# Shaping a nanobody against Immunity protein 50

We start with a nanobody of 117 residues that rests all three CDR loops, and a little of its framework, against our target, Immunity protein 50. Every structure and binding outcome here comes from computation, and none has been measured.

The target: MTHLNLRNVIPRCFDRREFEQMDRPAIRHGDHVELACEAVDWVDRDIFPAVVRVVFTDAQGSAWSLVDKAPIFSTDLDSTSALPRPAAVRCVVEEFRAASDAASTPLVLVSTEPDKVAAEDGTSLFLVSLDLLRPSAAR

The starting nanobody: EVQLVESGGGLVQPGGSLTLSCAASGFTFSDYIMAWYRQAPGKKRELVAFILTDGDADYMDSVKGRFTISRDNAKNSVYLQMNSLRAEDTAVYYCAADEGSLFNYSWGQGTLVTVSS

This is the structural model for those sequences.
């Protein structure tokens, strides 16, 4: 199994210690996380490195598309890989927003600035559900 | 202001080796993806190798196994070790710092590598 599978393996509750702390005010400005996304299209596979589109849906239901060099989104993604497939983008936490009630999933404001990734309109700050985030080492 | 200064280019025979260096200043070097591009006469500038902030690297197919990119964040420097050089490697080599927005780079002035008998 590759390192990418860590997002899917959680002791007791997905990576329980990290998620448990993400359900609480343990998530802080500056924490490094991975935002789960899906690689869906090759934008240009005839250049090196190949350019890929990844997508995710934010907490407000808006769909976002990030286009960048494939290694930014996955170490296992090369120009011959079949799509769609899971990917991630490295982010830094700007703000943790506790849920407005206990039944709601907490929201997290994340920035894709560390790897200099942005949406096609230039947006690099996203409010996402905690469910889309995995802990990460700084890159 | 971002400054990138390449060195180490020169004339070498086929099969020889060179090490290119790039000294960086004017930015937080450890936060930047770094790359080497090259441009042969009459050809488009092409990416040769790049190195992520965590040290992971990748290479164009024709140089895999012969070239190695590395970085030394303490010295704000990136290197390209070129072994088993071929005539087709003759080019001006450019150091580049990835400014984001897909292939938007700050560039050095380049260093010439000539591989000839």

Residues are numbered sequentially along each chain, not by an antibody scheme. The binder's Leu47, Phe50, Met60, Leu102 and Phe103 cover a hydrophobic patch formed by the target's Ile47, Phe48, Pro49, Val51 and Pro71. Binder Asp98 makes a salt bridge with target Lys69, and binder Asp54 pairs with target Arg90 and Arg139. In CDR1, Tyr32 leans on the target's Lys116.

## 1. Position 58

We change aspartate 58 to glutamine in CDR2, where the aspartate lies against target Phe48. Predicted affinity rises, and we keep the replacement.

The glutamine reaches target Pro71 as well as Phe48, and binder Asp56 now meets target Thr75. A longer, neutral side chain probably suits this nonpolar surface better than a charge does.

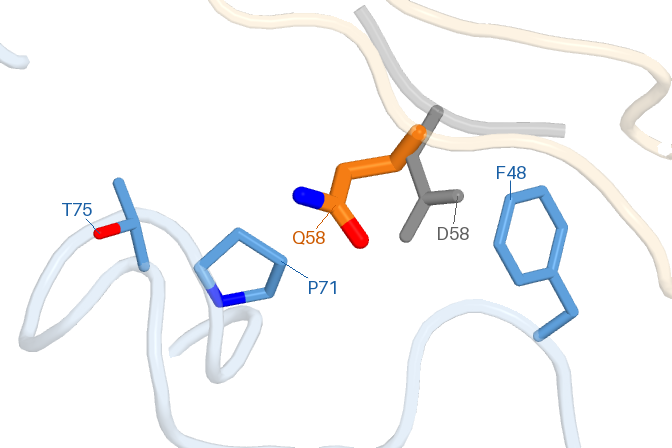
Aspartate 58 to glutamine, with the old side chain in gray, the new one in orange, and target Phe48, Pro71 and Thr75 in blue. Each close-up shows one of several predicted models, with close polar atoms joined by dashes; the description keeps to bonds found in a majority of the models.

## 2. Positions 31 and 32

In CDR1 we take aspartate 31 to serine and tyrosine 32 to aspartate. Asp31 grazes target Pro114 and Lys116, while Tyr32 rests on that lysine. The pair scores far below the best design so far and is dropped.

Ser31 has no stable partner and Asp32 hardly reaches the lysine, although binder Asp54 regains contact with target Arg139. An opposite charge seems a poor substitute for the ring, but the two replacements are not separated.

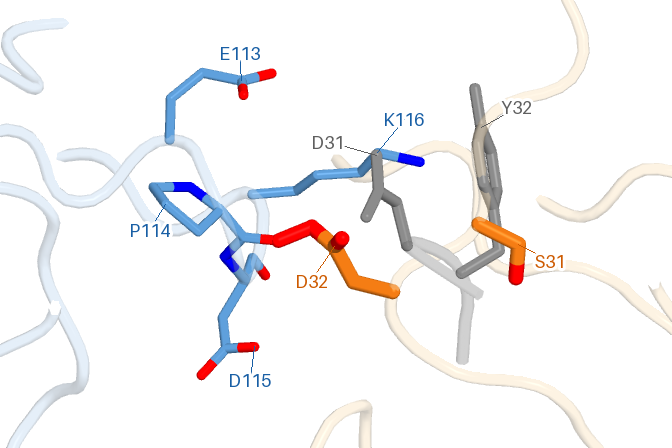
Tyrosine 32 to aspartate and aspartate 31 to serine, beside target Glu113, Pro114, Asp115 and Lys116.

## 3. Positions 53 and 54

Now come threonine 53 to serine and aspartate 54 to serine, in CDR2. Both old residues engage target Arg90, through a hydrogen bond and a salt bridge respectively. The variant is predicted to bind more tightly, so both serines stay.

Ser53 hydrogen-bonds to target Asp115, Ser54 makes no lasting contact, and binder Leu52 settles onto target Pro71 and Ile72. Smaller side chains may let the loop sit well enough to outweigh the lost salt bridge.

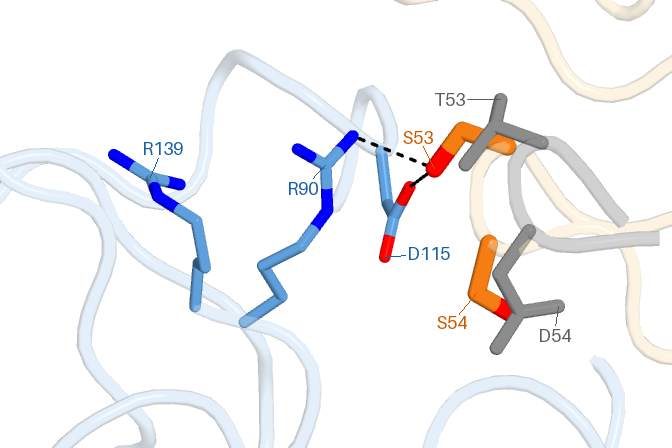
Threonine 53 and aspartate 54 each to serine, with target Arg90, Asp115 and Arg139.

## 4. Position 32

This step changes tyrosine 32 to glycine, at the CDR1 contact with target Lys116. Predicted affinity falls sharply, and we keep the tyrosine.

Glycine holds on to nothing in the target. The likely cost is the ring's packing against the lysine, perhaps along with a floppier loop.

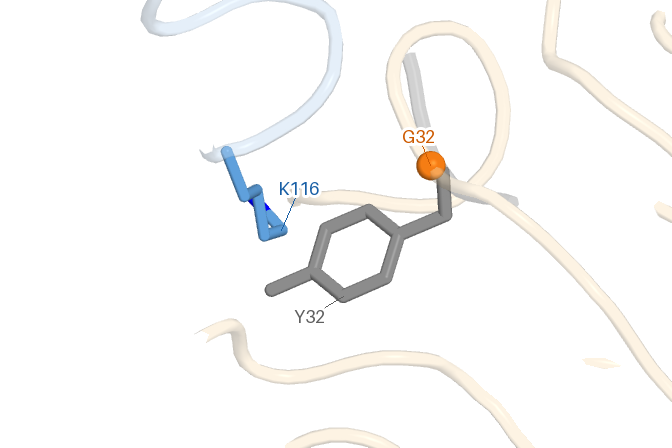
Tyrosine 32 to glycine, next to target Lys116.

## 5. Position 103

In CDR3 we try phenylalanine 103 to arginine. The ring sits among target Ile47, Pro49, Val51 and Lys69. This is a much poorer predicted binder, and we discard it.

The complex cannot be modelled reliably, so we have no new contacts to read. Plausibly, a positive charge fits badly in a hydrophobic site bordered by lysine.

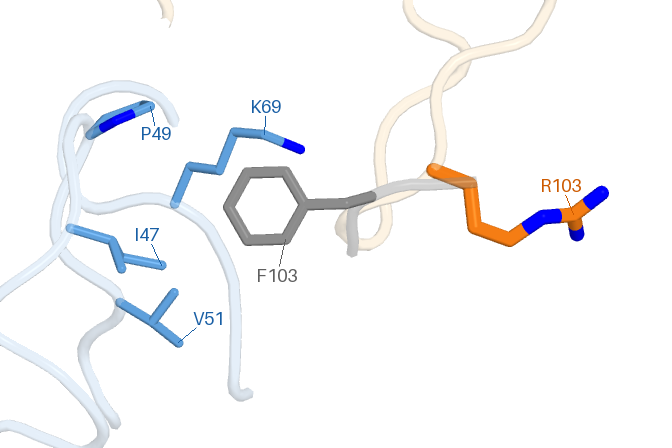
Phenylalanine 103 to arginine, with target Ile47, Pro49, Val51 and Lys69.

## 6. Positions 31 and 56

We combine aspartate 31 to lysine with aspartate 56 to histidine. The first aspartate brushes target Pro114 and Asp115, and the second, in CDR2, touches target Thr75. Together the replacements are expected to hurt, and neither stays.

His56 still meets Thr75, while Lys31 only skims target Arg90 and Pro114. Binder Ser53 loses its hydrogen bond to Asp115. That loss, or placing lysine near arginine, may be responsible.

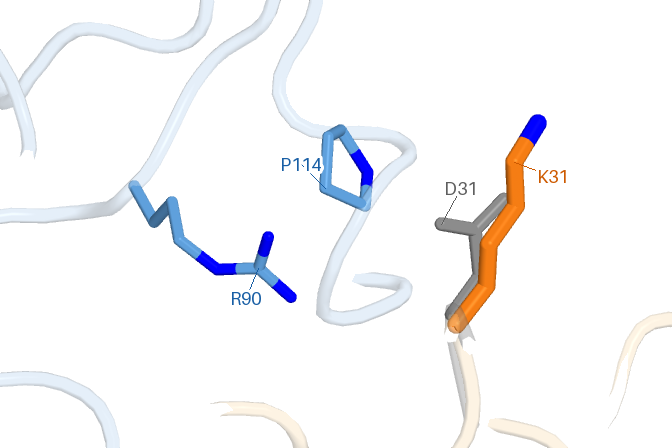
Aspartate 31 to lysine, near target Arg90 and Pro114.

## 7. Positions 31 and 32

Here we have aspartate 31 to leucine and tyrosine 32 to lysine. Asp31 lies at the fringe of target Pro114 and Asp115, with Tyr32 against target Lys116. The variant is predicted to bind far more weakly, so we set it aside.

Leu31 gains contact with the target's His32 and a backbone hydrogen bond to its Arg90. However, binder Lys32 puts a like charge beside Lys116, and binder Ser53 loses its bond to Asp115. Repulsion and the missing ring probably outweigh the gains.

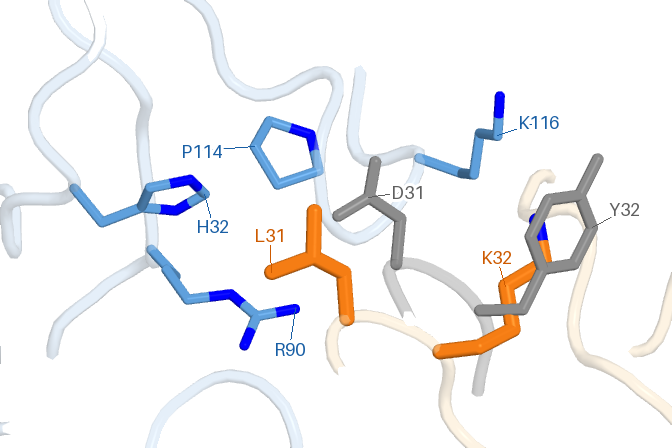
Aspartate 31 to leucine and tyrosine 32 to lysine, with target His32, Arg90, Pro114 and Lys116.

## 8. Positions 31 and 99

Next are aspartate 31 to serine and, in CDR3, glutamate 99 to histidine. Both old residues touch the target only lightly, the aspartate at Pro114 and Asp115 and the glutamate at Lys116. Predicted affinity falls steeply, and we keep neither.

The new side chains remain peripheral, and binder Ile33 loses contact with target Asp115. These small shifts do not explain so large a drop.

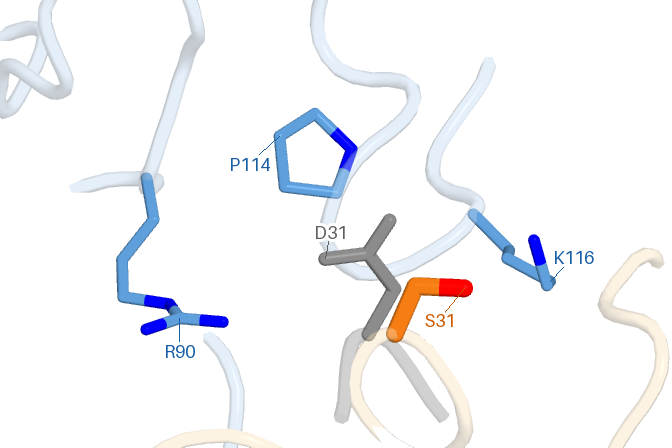
Aspartate 31 to serine, with target Arg90, Pro114 and Lys116.

## 9. Positions 33 and 50

We change isoleucine 33 to threonine in CDR1 and phenylalanine 50 to leucine in CDR2. The isoleucine contacts target Ile72 and Asp115, and the phenylalanine lies on target Pro71. The result scores below the best design so far and is not kept.

Thr33 scarcely reaches Ile72, and Leu50 meets target Pro49 instead of Pro71. Less hydrophobic cover over this short target helix is a reasonable explanation.

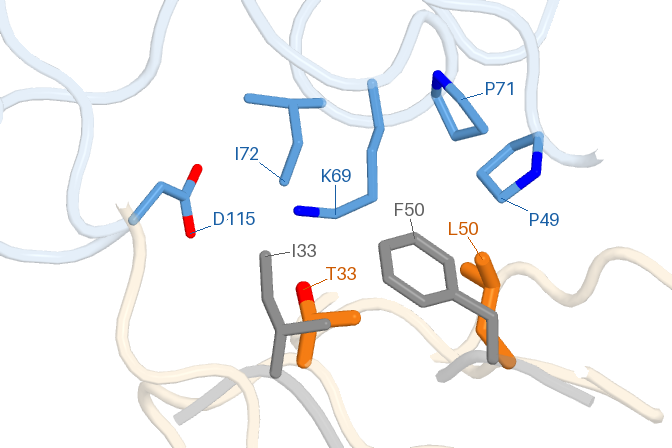
Phenylalanine 50 to leucine and isoleucine 33 to threonine, with target Pro49, Lys69, Pro71, Ile72 and Asp115.

## 10. Positions 31 and 58

This step pairs aspartate 31 to serine with glutamine 58 to aspartate. Asp31 grazes target Pro114 and Asp115, while Gln58 spans target Phe48 and Pro71. The pair is expected to hurt badly, and we drop it.

Ser31 just brushes Pro114, and Asp58 retains only Phe48. Binder Ile33 and Leu52 also lose target Asp115 and Ile72, respectively. This agrees with the preference for glutamine in step 1, though the serine may contribute.

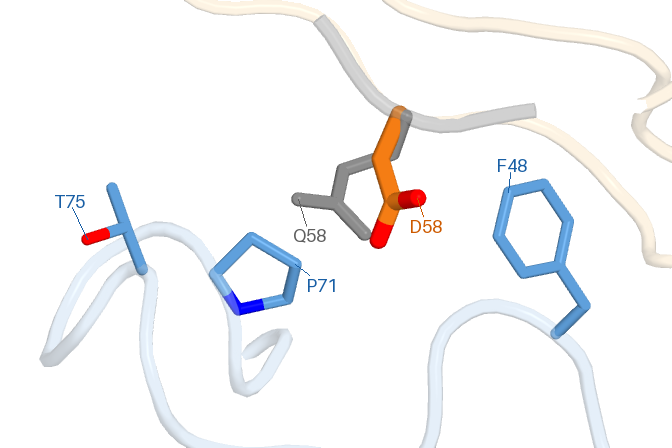
Glutamine 58 to aspartate, with target Phe48, Pro71 and Thr75.

## 11. Position 105

We take tyrosine 105 to aspartate, at a CDR3 position in only faint contact with target Lys69. Predicted affinity falls a long way, so the tyrosine stays.

No dependable binding pose emerges, and the old contact is too slight to explain why. Perhaps the ring supports the shape of CDR3.

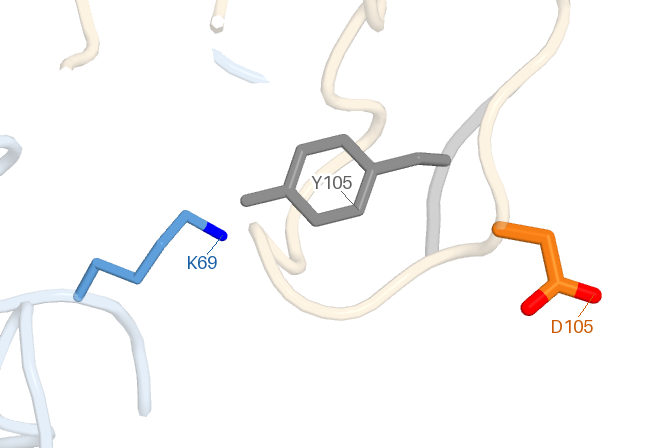
Tyrosine 105 to aspartate near target Lys69, with the variant overlaid on the earlier design's pose.

## 12. Positions 32 and 102

Now we try tyrosine 32 to histidine and leucine 102 to glutamate. Tyr32 rests on target Lys116. Leu102, in CDR3, lies against target Val51 and Asp68, and its backbone hydrogen-bonds to target Lys69. The variant is a far poorer predicted binder and is left behind.

Its placement on the target is uncertain. Glutamate would bring charge beside a valine and an aspartate, and histidine offers a smaller ring, so either could be costly.

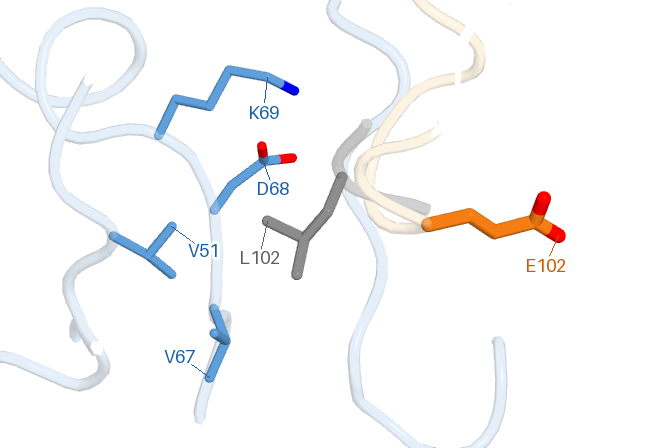
Leucine 102 to glutamate, with target Val51, Val67, Asp68 and Lys69.

## 13. Positions 31 and 104

We combine aspartate 31 to tyrosine with asparagine 104 to aspartate. Asp31 skims target Pro114 and Asp115, and Asn104, in CDR3, has no regular target partner. The pair scores above the best design so far, and both go forward.

Tyr31 lies across target Val92, Glu113 and Pro114, and its backbone hydrogen-bonds to that of Asp115. Asp104 stays out of contact. The added aromatic packing is a plausible cause, though neither replacement is tried alone.

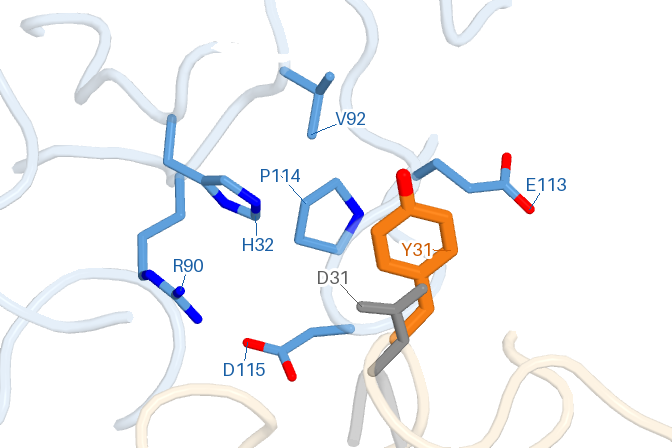
Aspartate 31 to tyrosine, among target residues including Val92, Glu113, Pro114 and Asp115.

## 14. Positions 54 and 102

Here we change serine 54 to tyrosine and leucine 102 to tyrosine. The serine by now touches target Arg90, and the leucine covers target Val51, Val67 and Asp68. Predicted affinity is about unchanged, and the best design so far stands.

Tyr54 hydrogen-bonds to the target's His32 and also contacts its Arg90, Pro114 and Arg139. Binder Asp56 gains a salt bridge to Arg90, and binder Phe50 reaches target Lys69. Tyr102, however, retains only Val51, so gains and losses may cancel.

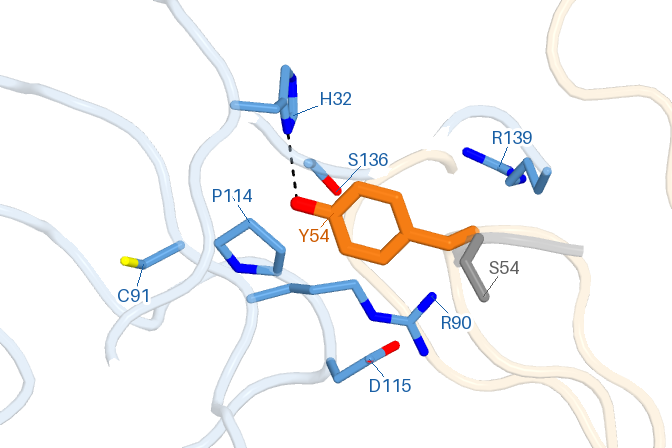
Serine 54 to tyrosine, among target residues including His32, Arg90, Pro114 and Arg139.

## 15. Positions 50 and 98

We try phenylalanine 50 to arginine with aspartate 98 to serine. The ring covers target Phe48, Pro49 and Pro71, and the CDR3 aspartate forms the salt bridge with target Lys69. The variant is predicted to bind much more weakly and is not kept.

There is no trustworthy structure to inspect. Charging a hydrophobic contact and removing a salt bridge could each do harm.

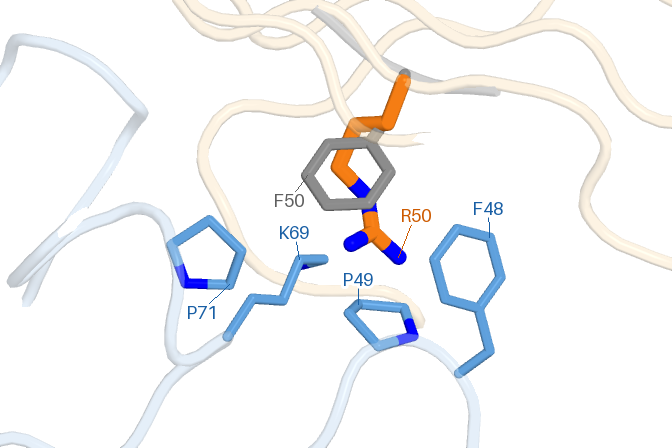
Phenylalanine 50 to arginine, overlaid on the earlier design's pose, with target Phe48, Pro49, Lys69 and Pro71.

## The resulting design and what the target favors

The best design overall comes from step 13 and is a far better predicted binder than the start. It carries the new residues Tyr31, Ser53, Ser54, Gln58 and Asp104.

Its sequence: EVQLVESGGGLVQPGGSLTLSCAASGFTFSYYIMAWYRQAPGKKRELVAFILSSGDAQYMDSVKGRFTISRDNAKNSVYLQMNSLRAEDTAVYYCAADEGSLFDYSWGQGTLVTVSS

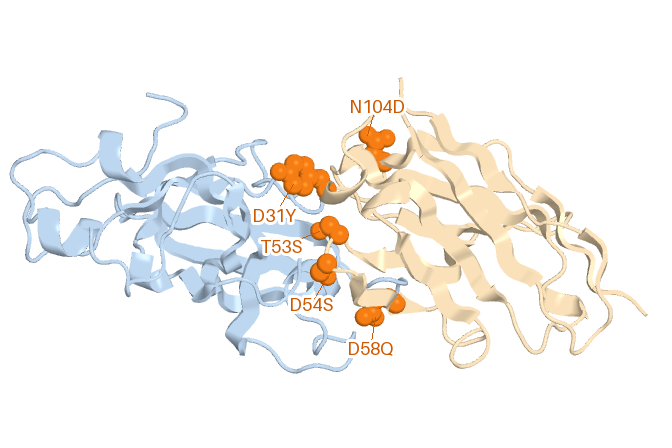
The whole final complex, with the target in pale blue, the binder in pale orange, and side chains that differ from the start as orange spheres.

The predictions favor hydrophobic cover over the target's Ile47 to Val51 stretch and its Pro71 and Ile72. The binder supplies this with Ile33, Leu47, Phe50, Leu52, Met60, Leu102 and Phe103, with neutral Gln58 alongside and acidic Asp98 facing target Lys69. Against the target's Glu113 to Lys116 loop, they favor tyrosines at binder positions 31 and 32 and a small hydrogen-bonding residue at 53, though only Tyr32 is tested in isolation.

They disfavor adding charge over the hydrophobic patch, placing lysine near the target's Arg90 or Lys116, and giving up binder Tyr32, Phe103 or Tyr105, even though that last ring hardly meets the target.